Biochemist: The target is a Nostocales protein annotated as containing a bacteriophage T5 Orf172 DNA-binding domain, and this sequence may be just one domain.

Target: MSQFVYIVRSGETNRYKIGMTKNIYQRFKKLQGTDAPYYINSIHHIKVINSRVIEKYLHNKYKSYQVKGEWFELNENLVKSVVKDMDFQGILQLAAELSIEELLELQMELIKLCHSKIAQTSEIHC

Starting binder: QSAREIFLEQYEELKEKIKEAESLEELMKLAEKARLLSLAVIEVAEEKYEEEENGSGEDEEEQ

Predicted starting complex, target first:
Amino acid sequence: MSQFVYIVRSGETNRYKIGMTKNIYQRFKKLQGTDAPYYINSIHHIKVINSRVIEKYLHNKYKSYQVKGEWFELNENLVKSVVKDMDFQGILQLAAELSIEELLELQMELIKLCHSKIAQTSEIHC
Amino acid sequence: QSAREIFLEQYEELKEKIKEAESLEELMKLAEKARLLSLAVIEVAEEKYEEEENGSGEDEEEQ
């Protein structure tokens, strides 16, 4: 069964929780019910094979912003940094199971798609 | 579900999101994920290269 790492926001505050779970939908439902006066906003999550390693990495890297438990006080730029770290760490963990040749082929295909779509999107705005 | 299966599932999902993107802002966020894939490829390649030079154990001390 796959595992997840997530970041959620408490209401309109600068307080964010970085956590892990085996069932992302059930986890979000539980978090929402626990803090009824404050809505829990799902910011980002990733699907991986070993969420504990990545959660530990994130908690250690952002430890200086930790305020209580698994909650962190983050500004907008730090949230973007956490999301980028989550994506990269997730991709890296999963990609290690593919060959370099296969990864290069997938990378090239993706770059071509992005390039083609950027050209099309610029035309749409015209 | 293996790491390979999860990776390919997410890769296909990213391609579909890129195809469906309707703004440059949305597309640039998706392209950032493509850039992270490129960085991950480099890191995986570096790790495999280091494994070849260092070996694992004594099998590759002087190969």
């Amino acid at each position: 069964m796959s595992q997840f790492v997530y970041i959620v926001r408490s209401g309109e505050t600068n307080r964010y929780k970085i956590g892990m779970t085996k069932n992302i939908y059930q986890r979000f439902k539980k978090l929402q019910g626990t803090d009824a006066p404050y809505y829990i906003n799902s910011i980002h999550h990733i699907k991986v094979i070993n969420s504990r390693v990545i959660e530990k990495y994130l908690h250690n890297k952002y430890k200086s912003y930790q305020v209580k438990g698994e909650w962190f006080e983050l500004n907008e730029n730090l949230v973007k940094s956490v999301v980028k770290d989550m994506d990269f760490q997730g991709i890296l963990q999963l990609a290690a199971e593919l060959s370099i040749e296969e990864l290069l082929e997938l990378q090239m295909e993706l770059i071509k798609l992005c390039h083609s779509k950027i050209a099309q999107t610029s035309e749409i705005h015209c | 579900q293996s790491a390979r299966e999860i990776f390919l599932e997410q890769y296909e999902e990213l391609k579909e999101k890129i195809k469906e993107a309707e703004s440059l802002e949305e597309l640039m966020k998706l392209a950032e994920k493509a850039r992270l894939l490129s960085l991950a490829v480099i890191e995986v390649a570096e790790e495999k290269y280091e494994e070849e030079e260092n070996g694992s154990g004594e099998d590759e001390e002087e190969q």

What is the site like?

Structural biologist: It is mostly helical and hydrophobic, running from target K84 to T121, with K47 and I49 alongside. The binder lays two helices against it. Every structure and outcome here is a prediction, with no binding measurements behind it.

Biochemist: The first round changes the binder's K to R at position 19, A to L at 31 and E to Q at 43. How does it fare?

Structural biologist: It ranks higher, and all three are kept. In helix 2, A31 only grazes target C114, whereas leucine reaches C114 and I118. R19 and Q43 retain their predecessors' contacts. The added hydrophobic packing plausibly helps, but no change is isolated.

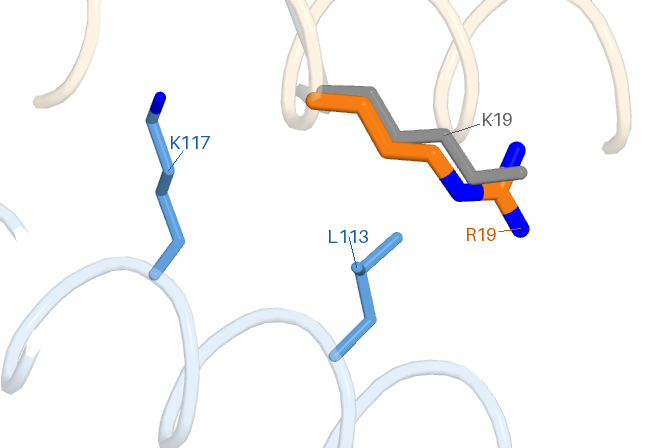
K to R at position 19 beside target L113 and K117, with the old side chain gray, the new orange and the target blue. The close-ups each come from a single predicted structure, whose polar contacts are dashed; only those that persist from model to model count as bonds in the text.

Biochemist: What about A to K at position 3, S to F at 38 and K to Y at 48?

Structural biologist: That ranks lower than the best design so far. K3 adds target Q93 and F38 adds L110 and I111, but Y48 loses the lysine's hydrogen bond to the target's A96 backbone. Extra contacts evidently need not mean a better fit.

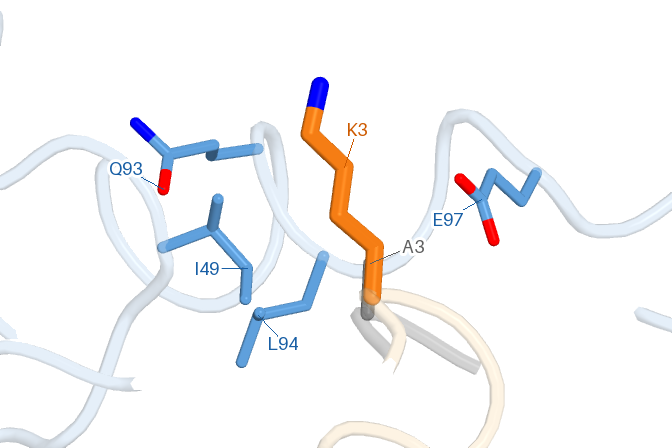
A to K at position 3, with target I49, Q93, L94 and E97.

Biochemist: And E to A at position 58?

Structural biologist: The ranking is essentially unchanged, so E58 stays. Neither residue in this loop makes lasting contact with the target.

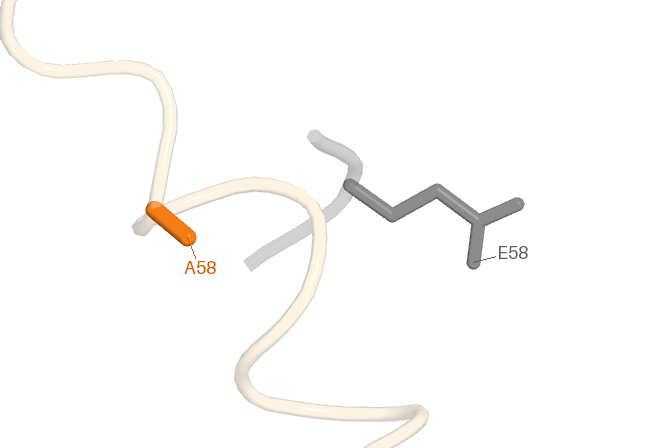
E to A at position 58, old binder overlaid on the new pose, with no target residue near enough to draw.

Biochemist: How does L to Q at position 14 do?

Structural biologist: It is inferior by the score. Glutamine in helix 1 still touches target L110, but offers a polar amide to a hydrophobic partner. Binder L37 also loses L110.

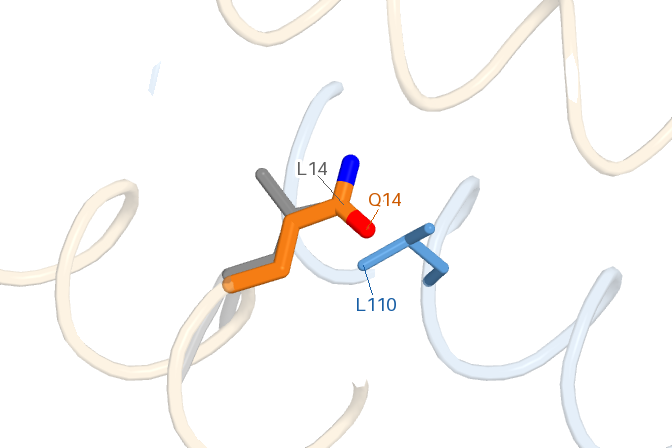
L to Q at position 14, beside target L110.

Biochemist: And L to A at position 14?

Structural biologist: This too ranks lower. Alanine falls short of target L110, and binder L37 again loses that contact. Together, these rounds suggest the position needs both bulk and hydrophobicity, so leucine stays.

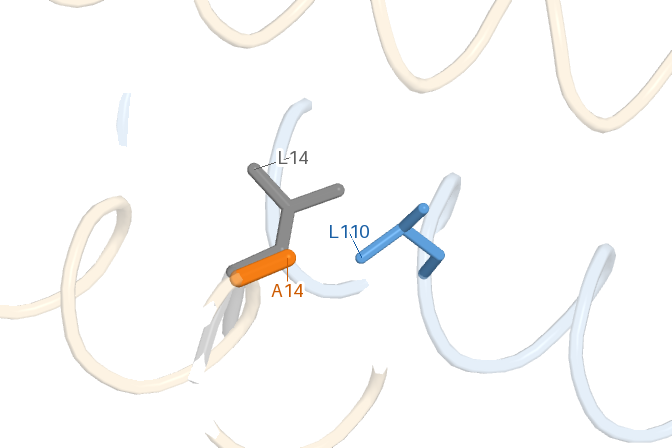
L to A at position 14, beside target L110.

Biochemist: Next is R to A at position 4, I to Y at 18 and R to V at 35.

Structural biologist: The design ranks far lower. A4 gives up the salt bridge to target E102. Y18 trades K117 for L110 and C114, while binder L31 and L37 lose packing there, perhaps through crowding. V35 removes a positive charge near target K84, but any benefit is hidden.

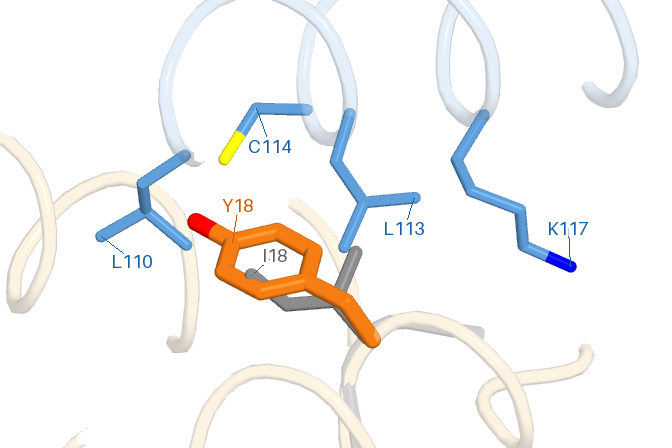
I to Y at position 18, with target L110, L113, C114 and K117.

Biochemist: What does A to P at position 3 do?

Structural biologist: It ranks about level and is not adopted. Proline keeps target I49 and E97 but loses L94. It is often tolerated in a helix's first turn, which may apply here.

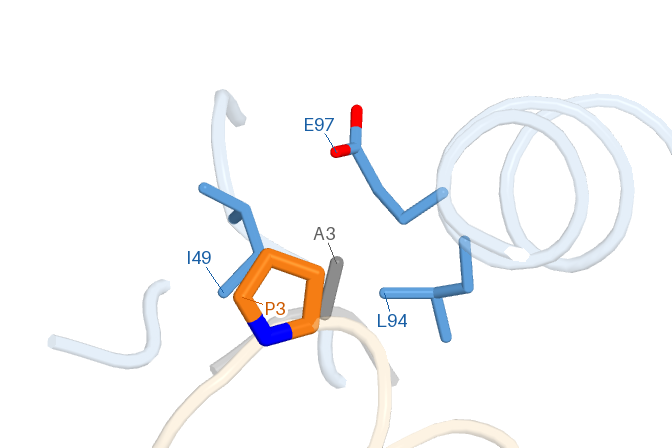
A to P at position 3, with target I49, L94 and E97.

Biochemist: Take F to A at position 7, E to R at 32 and L to I at 36.

Structural biologist: That is far inferior by the score. F7 in helix 1 covers target L94, A95, L98, L103 and L106, while alanine reaches only L94 and E97. R32 forfeits a salt bridge with K84, and I36 shifts from K84 to D87, F88 and I91. Losing the ring is a likely cause, though it is not tested alone.

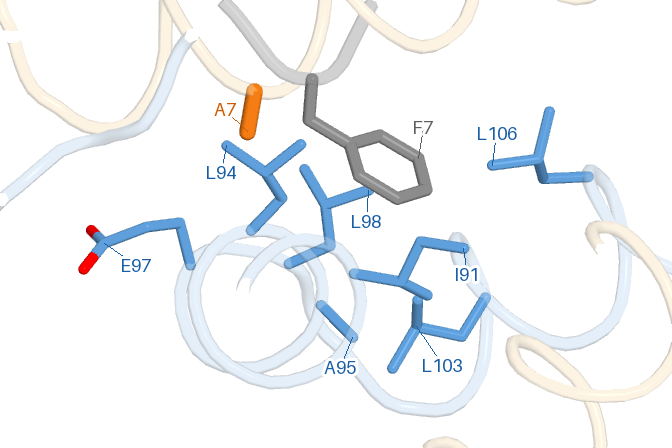
F to A at position 7, with target residues including L94, A95, L98, L103 and L106.

Biochemist: What about V to M at position 41?

Structural biologist: It ranks higher and becomes the best design so far. Valine in helix 2 touches target L103 and Q107, and methionine adds L106. Binder F7 relinquishes L103 and L106, while I42 gains Q107 and Q43 gains F88. The longer, flexible side chain seems to fill this hydrophobic space better.

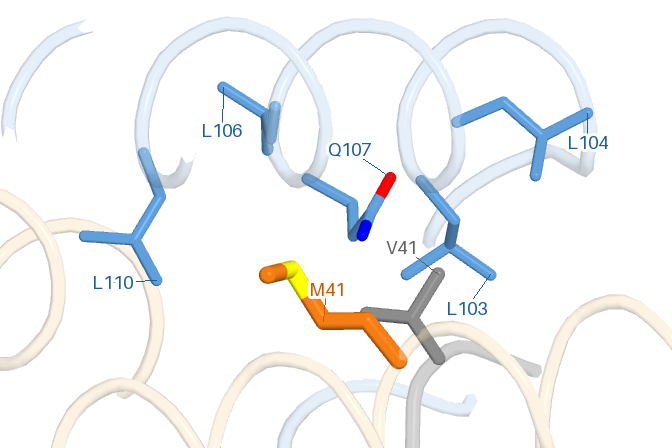
V to M at position 41, with target residues including L103, L106 and Q107.

Biochemist: Now L to K at position 8, L to I at 36 and N to L at 54?

Structural biologist: The ranking hardly moves, and none is kept. Either residue at 8 only brushes target L106, and position 54 has no stable contact. I36 retains D87 and F88 and adds K84.

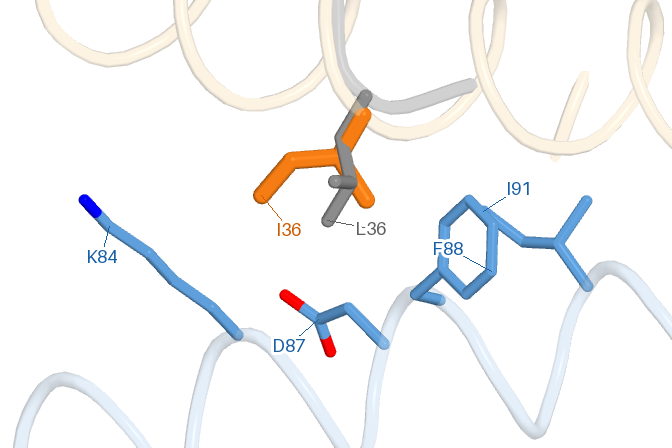
L to I at position 36, with target K84, D87, F88 and I91.

Biochemist: How about F to R at position 7, L to S at 27 and L to Y at 36?

Structural biologist: It ranks far lower, and no reliable binding arrangement is predicted, so the new contacts are unknown. Previously, F7 rests on target L94, A95 and L98, L27 on K117, and L36 on D87 and F88. A charge in F7's hydrophobic patch could be costly, but the other changes may contribute.

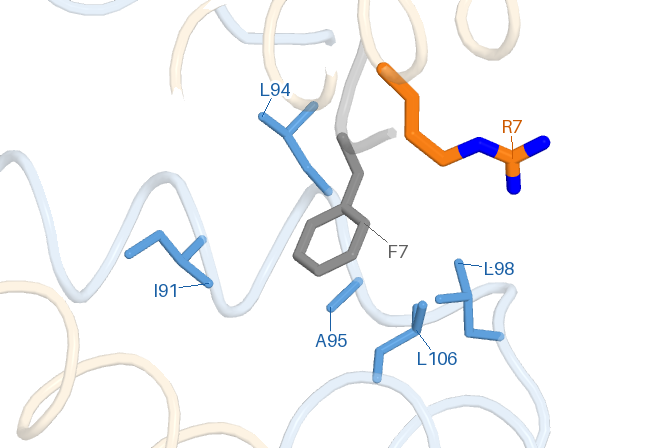
F to R at position 7, overlaid on the earlier design's pose, with target I91, L94, A95, L98 and L106.

Biochemist: And A to V at position 3, A to F at 34 and I to G at 42?

Structural biologist: The result is far inferior by the score. V3 adds target E97, and F34 extends from L110 to I111 and C114. G42 nearly loses Q107, and binder L36 leaves D87 and F88. The ring may wedge helix 2 away, or glycine may destabilize that helix.

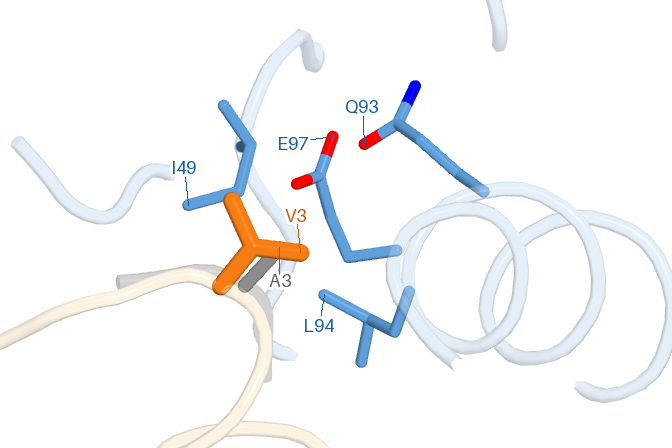
A to V at position 3, with target I49, Q93, L94 and E97.

Biochemist: What follows from A to T at position 3, F to V at 7 and E to D at 32?

Structural biologist: That ranks much lower. T3 swaps target L94 for E97, and V7 keeps L94 and L98 but swaps A95 for E97. D32 preserves the K84 salt bridge, so suspicion falls more on helix 1, where valine may underfill the ring's space.

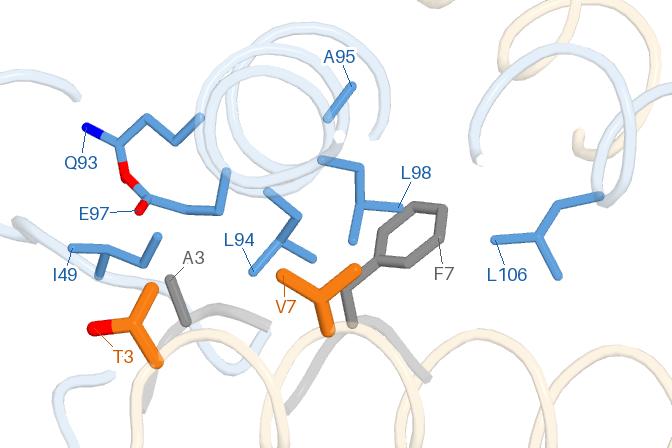
F to V at position 7 and A to T at position 3, with target residues including I49, L94, A95, E97 and L98.

Biochemist: And E to L at position 61?

Structural biologist: It ranks about the same, and E61 remains. This tail position has no persistent target contact with either side chain.

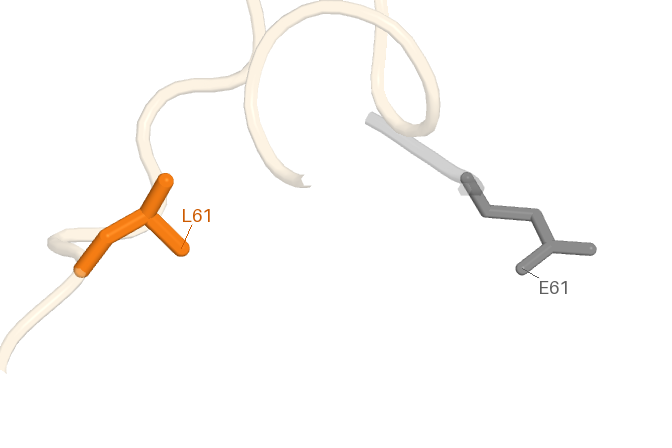
E to L at position 61, old binder overlaid on the new pose, with no target residue near enough to draw.

Biochemist: What about L to I at position 36 alone?

Structural biologist: The designs roughly tie, so leucine stays. Isoleucine, similarly sized and hydrophobic, keeps target D87 and F88 and adds K84. That suggests it is not what sinks the earlier combination with A7 and R32.

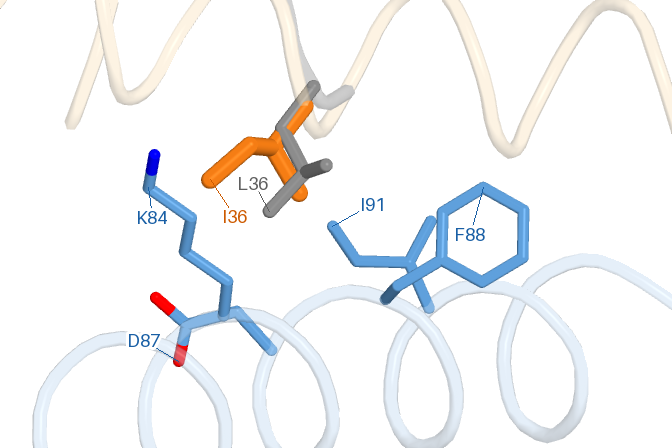
L to I at position 36, beside target K84, D87, F88 and I91.

Biochemist: How does K to M at position 15 fare?

Structural biologist: It ranks about equally and is not carried forward. Lysine in helix 1 forms a salt bridge with target E109 and leans on L113. Methionine lies against E109, L110 and L113, so packing may offset the lost charge pair.

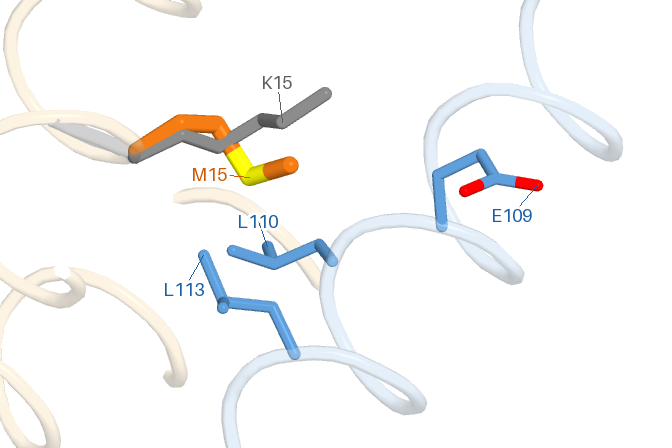
K to M at position 15, with target E109, L110 and L113.

Biochemist: And A to G at position 21, L to K at 36 and Q to S at 43?

Structural biologist: This ranks lower. G21 keeps its backbone hydrogen bond to target K117, but K36 loses D87 and F88, and S43 loses L92 and scarcely reaches F88. Binder E32's salt bridge with K84 also disappears. Helix 2 probably loosens here, though no single change can be blamed.

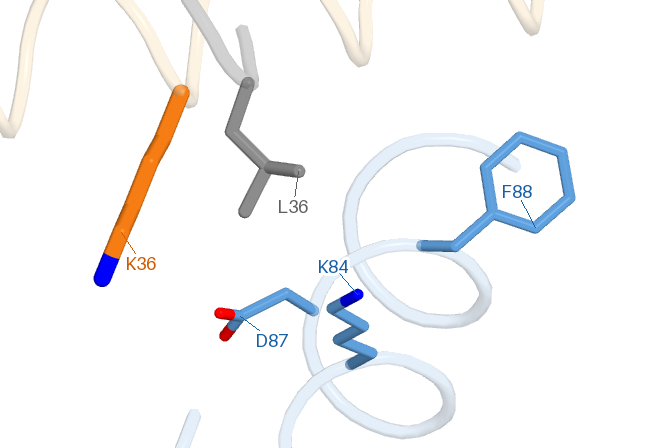
L to K at position 36, with target K84, D87 and F88.

Biochemist: Which design is best overall?

Structural biologist: The one with R19, L31, M41 and Q43. It ranks far higher than the start, and its predicted interface is confident.

Final binder: QSAREIFLEQYEELKEKIREAESLEELMKLLEKARLLSLAMIQVAEEKYEEEENGSGEDEEEQ

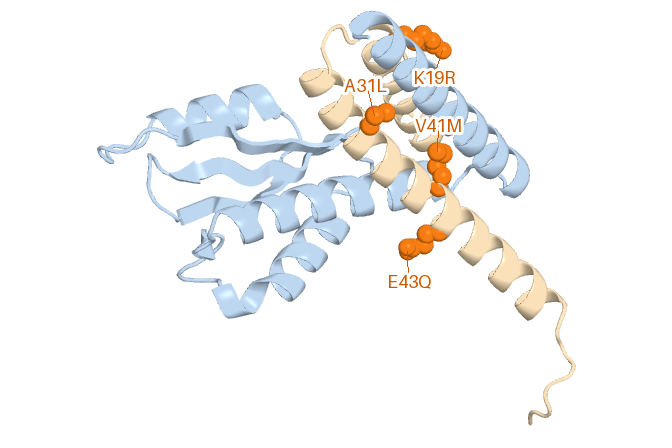
The final complex, with the target pale blue, the binder pale orange and side chains differing from the start as orange spheres.

Biochemist: So what does this target want from a binder?

Structural biologist: The predictions favor well-fitted hydrophobic side chains on both helices. Single changes support methionine at 41, against target L103 and L106, and leucine at 14, near L110, although its direct contact is not steady in the final model. Combined changes point less firmly to an aromatic ring at 7, leucine at 31, and leucine or isoleucine at 36.

Around that core, the favored design pairs binder R4 with target E102 and E32 with K84, while S38 hydrogen-bonds to Q107 and K48 to the target backbone. Position 15 accepts lysine or methionine, and the tail changes matter little.

The predictions argue against shrinking position 14 or making it polar. With the caveat that these come in combinations, they also disfavor small or charged residues at 7, aromatic rings at 18, 34 or 38, lysine at 36 and glycine at 42.